# Fitting a minibinder to a TetR family C-terminal domain

How does a small protein cover a helical surface where leucines and aromatic rings sit among histidines and charged groups? Burying nonpolar side chains is favorable, but burying a charge without a partner is costly. That is the problem posed here by a TetR family transcriptional regulator C-terminal domain-containing protein from Streptomyces.

Target sequence: MAALHTTLTAENLQPGSVLHTWFRDRGRALRTHLSDLFTRAVADGSVRPGLDPVVLAAETAAFLEGAHLLWLLDPEQVDLVGIHRSYFEGLAARLRP

Starting 66-residue minibinder: MSEKIEELKKILKKNLKSEKLREMYKLVDWIDDNYPSDSIPYQLFEAFIVEKAIDIIIDEKLEEEQ

Computed backbone of the complex, before any changes:
């Protein structure tokens, strides 16, 4: 399913394909959820103001999806824990009020 | 503590003979060790990872049936 899910996503990039709307809507749901997390964190003071929650959500989703794709393709060379550590440590520094 | 992450760790522990699922367990354990469950990094990870881990488990079970 992990490799199949990634393959089906790539095969359904064209509008009008059988599963295009399904993958698009799932991606929108993830990005909306992440955007709400960032928006709430800015409102409660745990994340600095002035950052764009929609852009941050898209950046984070792109990293998470890309990291998994690269790891599935090359588990011997892609350090799954290391790339997540590097990304989240950098993100935490950017978000600090 | 996230209930979703706790259940995921239980499922991954049942499948540690798989190299991919061992790496996934290490990742889940790392986030749980380094971030509180109410932190932004933890919540971002949780929103993404549970479905991806389940997909790998399903792939591995389907391959075992071959």
């Amino acid at each position: 399913m992990a490799a199949l899910h990634t393959t089906l996503t790539a095969e359904n990039l064209q509008p009008g394909s059988v599963l295009h709307t399904w993958f698009r809507d799932r991606g929108r749901a993830l990005r909306t959820h992440l955007s709400d997390l960032f928006t709430r964190a800015v409102a409660d003071g745990s994340v600095r103001p002035g950052l764009d929650p929609v852009v941050l959500a898209a950046e984070t989703a792109a990293f998470l999806e890309g990291a998994h794709l690269l790891w599935l393709l090359d588990p011997e060379q892609v350090d799954l824990v290391g790339i997540h550590r590097s990304y989240f440590e950098g993100l935490a520094a950017r978000l600090r009020p | 503590m996230s209930e979703k992450i706790e259940e995921l760790k239980k499922i991954l522990k049942k499948n540690l003979k798989s190299e991919k699922l061992r790496e996934m367990y290490k990742l889940v354990d790392w986030i749980d060790d380094n971030y509180p469950s109410d932190s932004i990094p933890y919540q971002l990870f949780e929103a993404f990872i549970v479905e991806k881990a389940i997909d790998i488990i399903i792939d591995e079970k389907l391959e075992e049936e071959q």

Every structure and outcome here is a computed prediction, unconfirmed by experiment.

The binder meets the target through its second and third helices. Each step makes substitutions in the working design, the best binder so far, and is compared with it.

## Step 1: M to F at position 24, F to R at position 48

Problem: Is the binder predicted to improve with these substitutions?

Solution: It appears not; little changes. In helix 2, F24 rests against target W71 as methionine does. In helix 3, R48 gives up packing on target L64, E65 and H68 for a salt bridge to E65 and contact with target L30. Gains and losses may cancel, and neither substitution is kept.

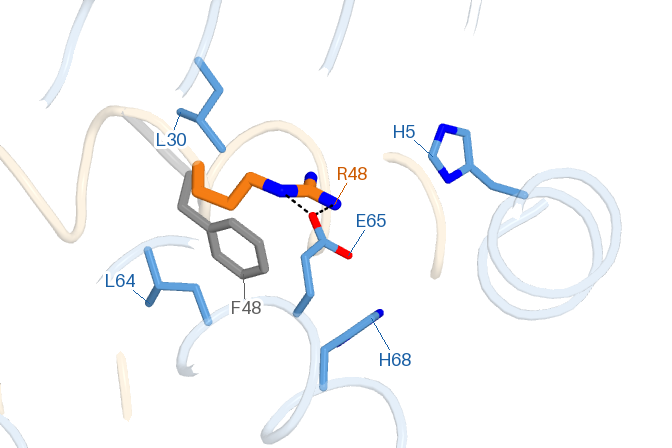
F to R at position 48 near target L30, L64, E65 and H68, with the old side chain gray, the new one orange and target residues blue. Throughout, dashed lines are the polar contacts of just the one model drawn; the description keeps to bonds found in a majority of the models.

## Step 2: K to L at position 20, I to F at position 58

Problem: Is predicted binding lower or higher after this pair?

Solution: Lower. In the working design, binder K20 lies against target W71 and binder I58 against target M1. The variant cannot be placed reliably on the target, so contacts cannot show which substitution is responsible. Both are dropped.

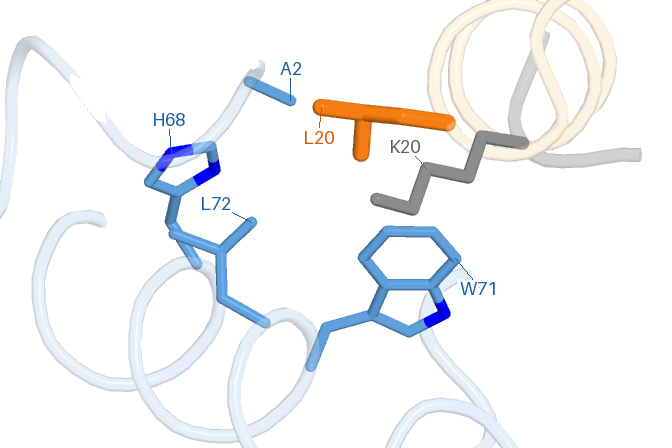
K to L at position 20 near target H68, W71 and L72.

## Step 3: M to S at position 24, I to W at position 56

Problem: Sort this variant by prediction: stronger binder, weaker binder, or no change.

Solution: Weaker binder. Binder M24 and I56 both contact target W71 from separate helices. Serine may cover too little of the ring, or tryptophan may crowd it, but the variant's position is too uncertain to tell. Neither is kept.

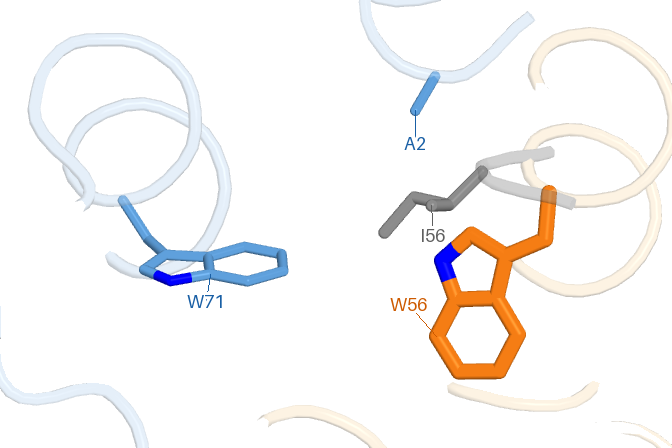
I to W at position 56, overlaid on the earlier design's pose, near target A2 and W71.

## Step 4: I to M at position 31

Problem: Where does this variant stand against the working design in predicted binding?

Solution: Far ahead. In helix 2, I31 only grazes target F88, whereas M31 packs against it. Binder F45 also gains contact with target H84 and F88. The longer, unbranched methionine probably reaches the ring more easily and lets neighboring side chains settle. This becomes the working design.

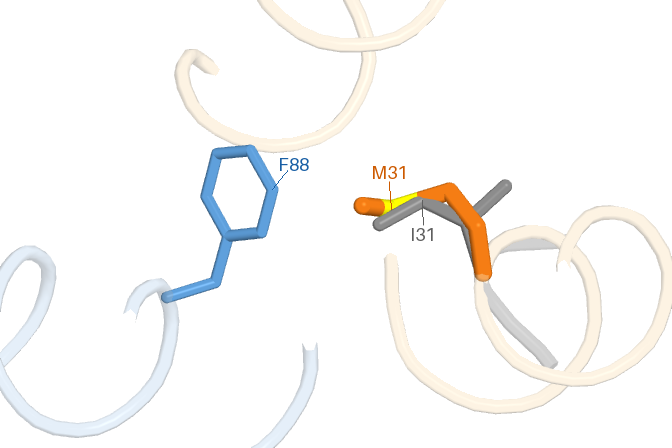
I to M at position 31 beside target F88.

## Step 5: I to L at position 40

Problem: Does leucine here improve the binder's predicted grip?

Solution: It appears not; the result is about the same. Early in helix 3, L40 keeps isoleucine's contacts with target F38 and A41 and adds target L37. Binder L44, A47 and D55 also gain partners. Extra contacts evidently need not mean stronger predicted binding, and I40 stays.

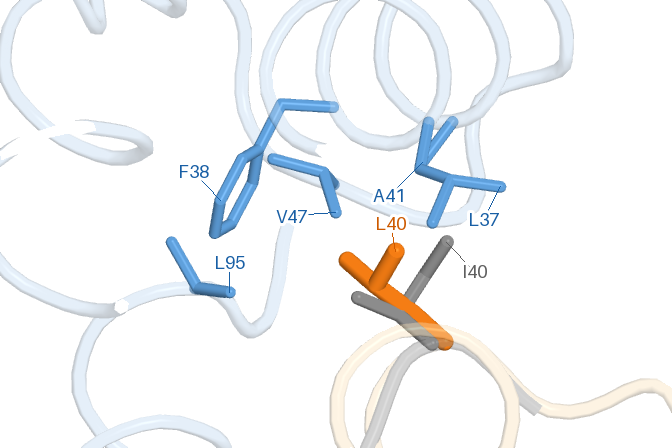
I to L at position 40 among target L37, F38, A41, V47 and L95.

## Step 6: Q to F at position 43, L to F at position 44

Problem: Do these substitutions lower or raise predicted binding?

Solution: They lower it greatly. In helix 3, F43 extends glutamine's contact with target L37 to H33 and L34. F44 keeps target L34, T60 and F88 but trades F38 for L64. Binder I40 loses target A41, and binder F45 loses target F88. Two adjacent rings may be too bulky for the surrounding packing, and both are discarded.

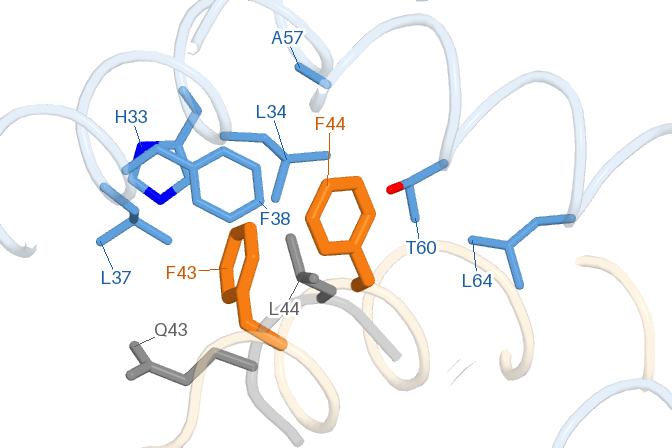
Q to F at position 43 and L to F at position 44 near target H33, L34, L37, F38, T60 and L64.

## Step 7: F to Y at position 48, D to E at position 55

Problem: Which predicted bin fits this pair: stronger, weaker, or no change?

Solution: Weaker. Y48 retains the ring's packing on target L64, E65 and H68 and hydrogen bonds to the L64 backbone. Binder E55 reaches target M1 and A2, where aspartate only brushes H5. Binder W30, however, loses target F88. The hydroxyl may cost more to bury than its bond repays, though the pair cannot be separated. Neither is kept.

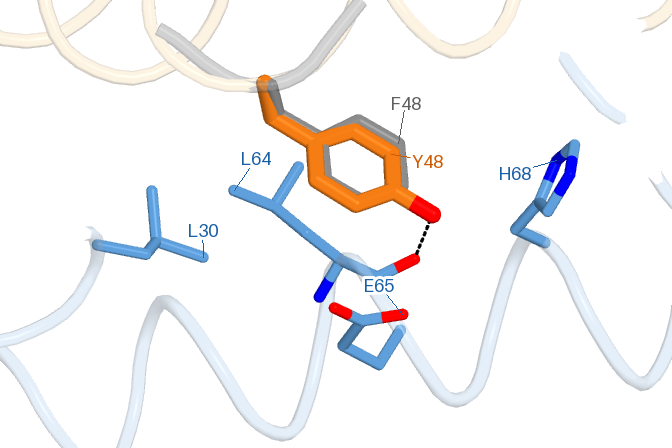
F to Y at position 48 near target L30, L64, E65 and H68.

## Step 8: P to D at position 41, L to K at position 62

Problem: Where does the prediction place this variant relative to the working design?

Solution: Far behind. Binder P41 packs against target F88, while D41 only skims F88 and A92, and binder W30 loses F88 too. Late in helix 3, K62 grazes target L4, where leucine has no lasting partner. A carboxylate beside a nonpolar patch is a plausible cause, though not isolated. Both are dropped.

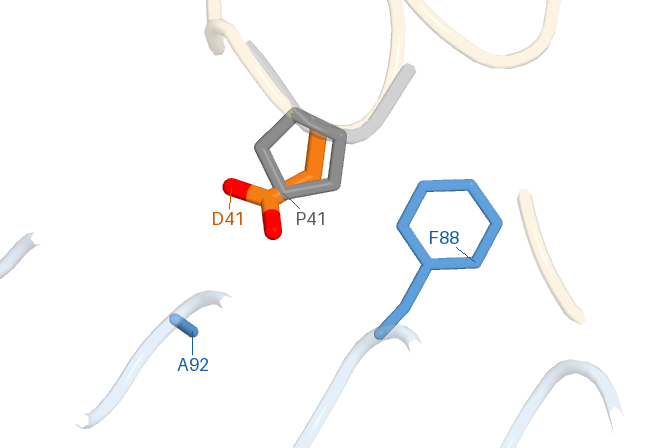
P to D at position 41 near target F88 and A92.

## Step 9: L to E at position 62

Problem: Is glutamate here expected to improve the binder?

Solution: It appears not; essentially nothing changes. Neither side chain holds a persistent target contact, and L62 stays. This tolerance hints that position 41 matters more in step 8, although lysine at 62 is untested alone.

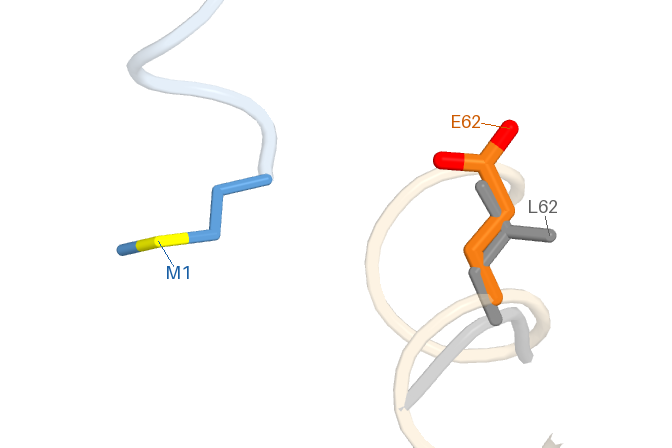
L to E at position 62, shown with target M1.

## Step 10: Y to Q at position 35

Problem: Is predicted binding lower or higher with glutamine here?

Solution: Much lower. From the loop between helices 2 and 3, Y35 lightly touches target F88 and E89. Q35 has no lasting target contact, and binder W30 loses F88. The drop exceeds what such faint contacts suggest, so tyrosine may also brace the binder around that ring. Y35 stays.

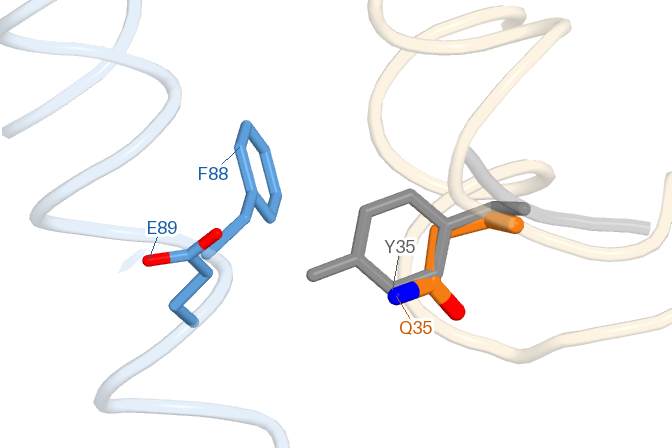
Y to Q at position 35 near target F88 and E89.

## Step 11: K to R at position 52, D to F at position 55

Problem: Classify this variant's predicted binding as stronger, weaker, or unchanged.

Solution: Weaker. In helix 3, R52 preserves lysine's salt bridge to target E65 and its packing on H68, and adds target H5. F55 also leans on H5, which aspartate hardly reaches, and binder D59 gains hydrogen bonds to the target backbone. These gains do not explain the decline. Neither substitution is kept.

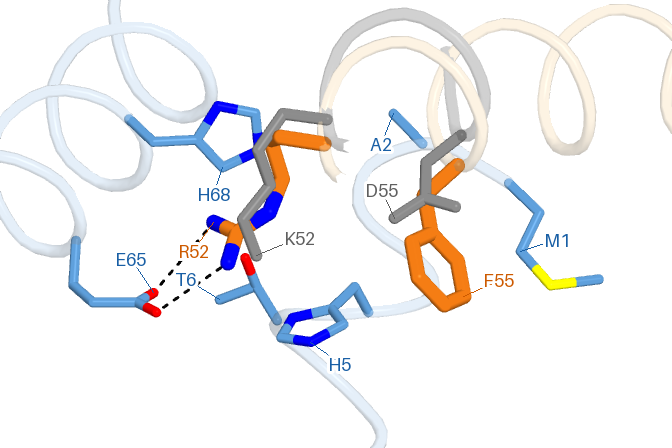
K to R at position 52 and D to F at position 55 near target H5, E65 and H68.

## Step 12: S to A at position 37, I to L at position 56

Problem: How does this variant compare with the working design in predicted binding?

Solution: It comes out ahead. Binder loop position 37 stays clear of the target with either residue, and L56 contacts target W71 as isoleucine does. Binder P41 even loses target F88, so contacts leave the gain unexplained. Leucine's greater helix preference might help, but neither substitution can be credited alone. Both enter the working design.

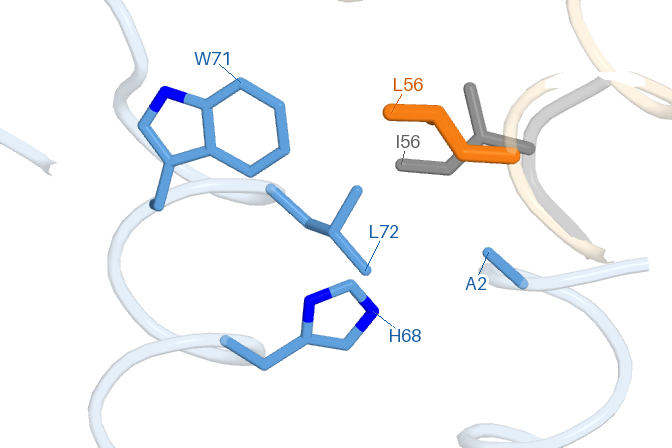
I to L at position 56 near target H68, W71 and L72.

## Step 13: I to L at position 40, D to N at position 59

Problem: Is the binder predicted to improve with this pair?

Solution: It appears so. L40 keeps target F38 and A41 and exchanges L95 for L37. Binder L44 also gains target L37, and binder A47 gains target H33. N59 gives up aspartate's hydrogen bonds to the backbone of target M1, A2 and A3. Since L40 alone makes no difference in step 5, the gain may come from N59, the combination or the changed background. Both are carried forward.

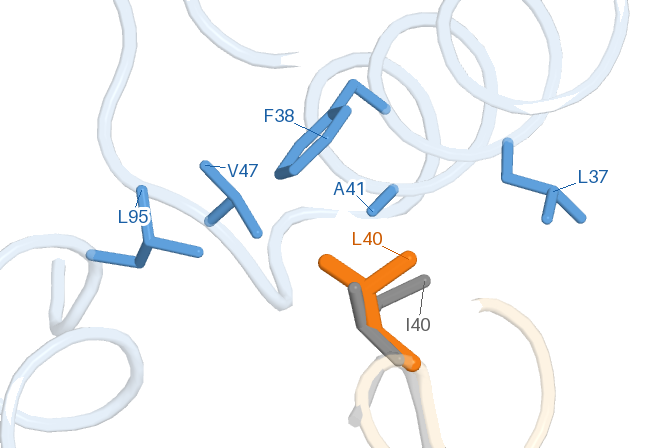
I to L at position 40 near target L37, F38, A41 and L95.

## Step 14: K to R at position 26

Problem: Does arginine here lower or raise predicted binding?

Solution: Neither; it is essentially the same. Both side chains only brush target V81 from helix 2. Exchanging one positive group for another probably matters little at the interface's edge. Binder K26 stays.

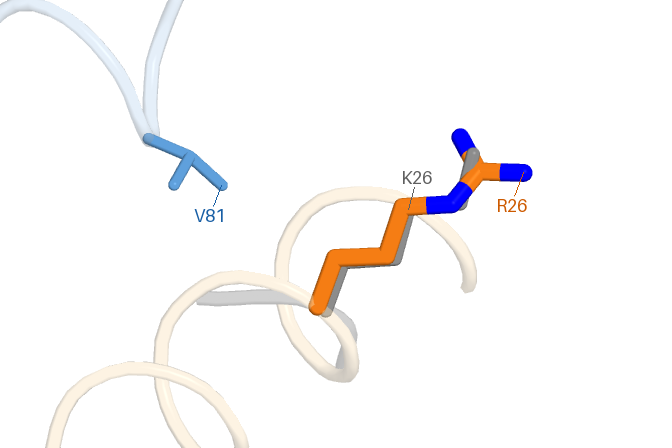
K to R at position 26 beside target V81.

## Step 15: L to F at position 27, E to D at position 51

Problem: Sort this pair by predicted binding: stronger, weaker, or no change.

Solution: Much weaker. F27 meets target L80, V81 and H84 as leucine does, but binder E23, W30 and F45 lose target W71, F88 and H84, respectively. The shorter D51 loses glutamate's salt bridge to target R26. The ring may push helix 2 outward, the lost bridge may matter, or both. Neither is kept.

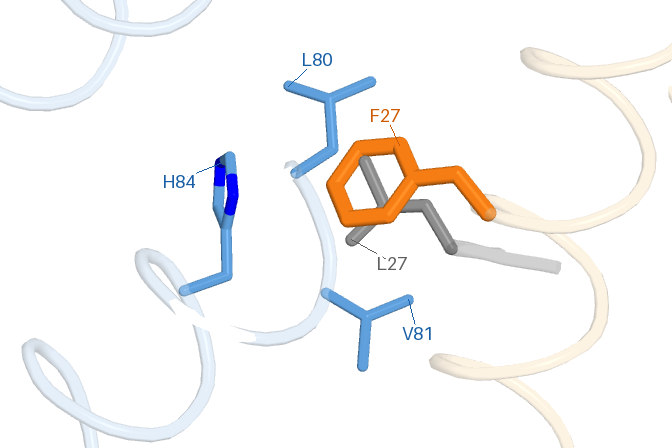
L to F at position 27 near target L80, V81 and H84.

## Step 16: A to G at position 53, D to E at position 55

Problem: Where is this variant predicted to stand against the working design?

Solution: Level with it. Binder position 53 stays off the target, while E55 forms a salt bridge to target R26 that aspartate lacks. Binder W30 loses target F88, so that loss does not always accompany a decline. Glycine may loosen helix 3, or the bridge may add little. Both are dropped.

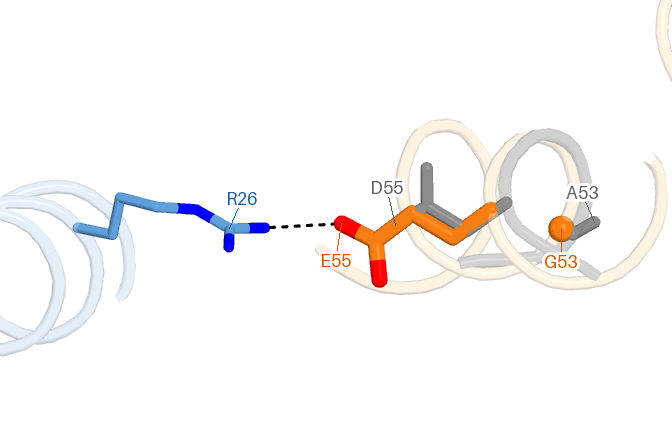
A to G at position 53 and D to E at position 55, shown with target R26.

## Step 17: K to R at position 26, D to E at position 55

Problem: Are these substitutions expected to improve the binder?

Solution: It appears not; the result is about the same. Binder R26 skims target V81 as lysine does. Binder E55 now only brushes target R26, suggesting that the bridge in step 16 is fragile. The working design is unchanged.

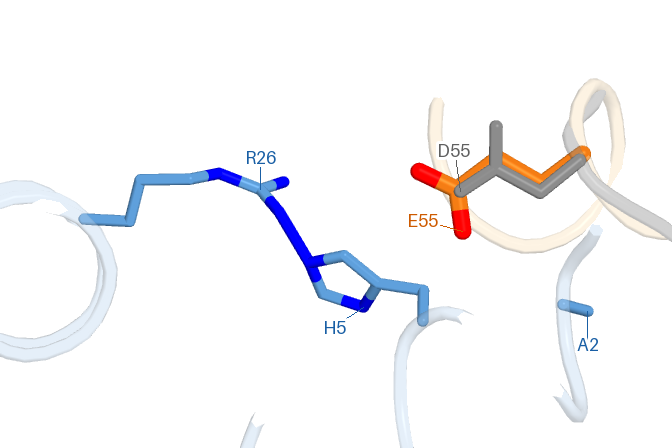
D to E at position 55 near target A2, H5 and R26.

## Step 18: L to E at position 62

Problem: In the current working design, is predicted binding lower or higher with this substitution?

Solution: Neither; it is about the same. E62 grazes target M1, while leucine has no lasting contact. As in step 9, the position seems too peripheral for this charge to matter, and L62 stays.

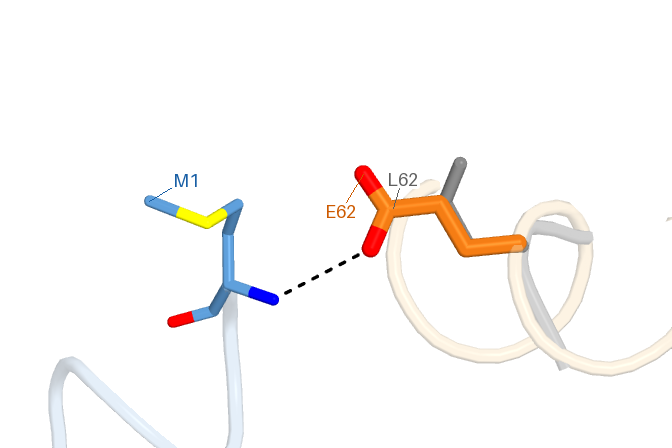
L to E at position 62 beside target M1.

## The resulting design

The best design is the one from step 13, with a confidently modelled interface and predicted binding far ahead of the start. It carries I to M at position 31, S to A at position 37, I to L at position 40, I to L at position 56 and D to N at position 59.

Final sequence: MSEKIEELKKILKKNLKSEKLREMYKLVDWMDDNYPADSLPYQLFEAFIVEKAIDLIINEKLEEEQ

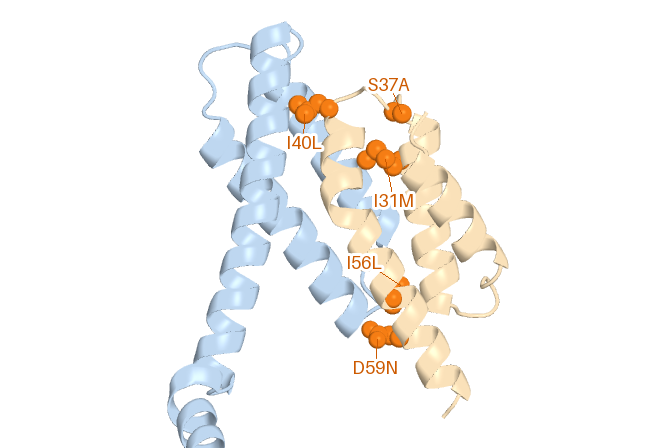
The final complex, with the target pale blue, the binder pale orange and side chains that differ from the start as orange spheres.

## What this target wants from a binder

The predictions favor close nonpolar packing around target F88, supplied by binder W30, M31, L44 and F45. Flexible methionine at 31 gives the clearest gain, and tyrosine at 35 is worth keeping despite its light contact.

Elsewhere, the favored design uses medium-sized aliphatic side chains: L27 against target L80, V81 and H84, L40 and L44 around target L37 and F38, and M24 and L56 beside binder K20 and E23 on target W71. Binder F48 covers target L64, E65 and H68. Long charged side chains complete the interface, with binder E51 pairing with target R26 and binder K52 with target E65. The changes tried alone at binder positions 26 and 62 matter little.

The predictions disfavor glutamine at 35. They also disfavor variants with phenylalanine at 27 or at 43 and 44, aspartate at 41 or 51, or the paired changes tried at 20 and 58, 24 and 56, 48 and 55, or 52 and 55, although none of these substitutions is isolated. Overall, they favor a close fit over added bulk or extra contacts.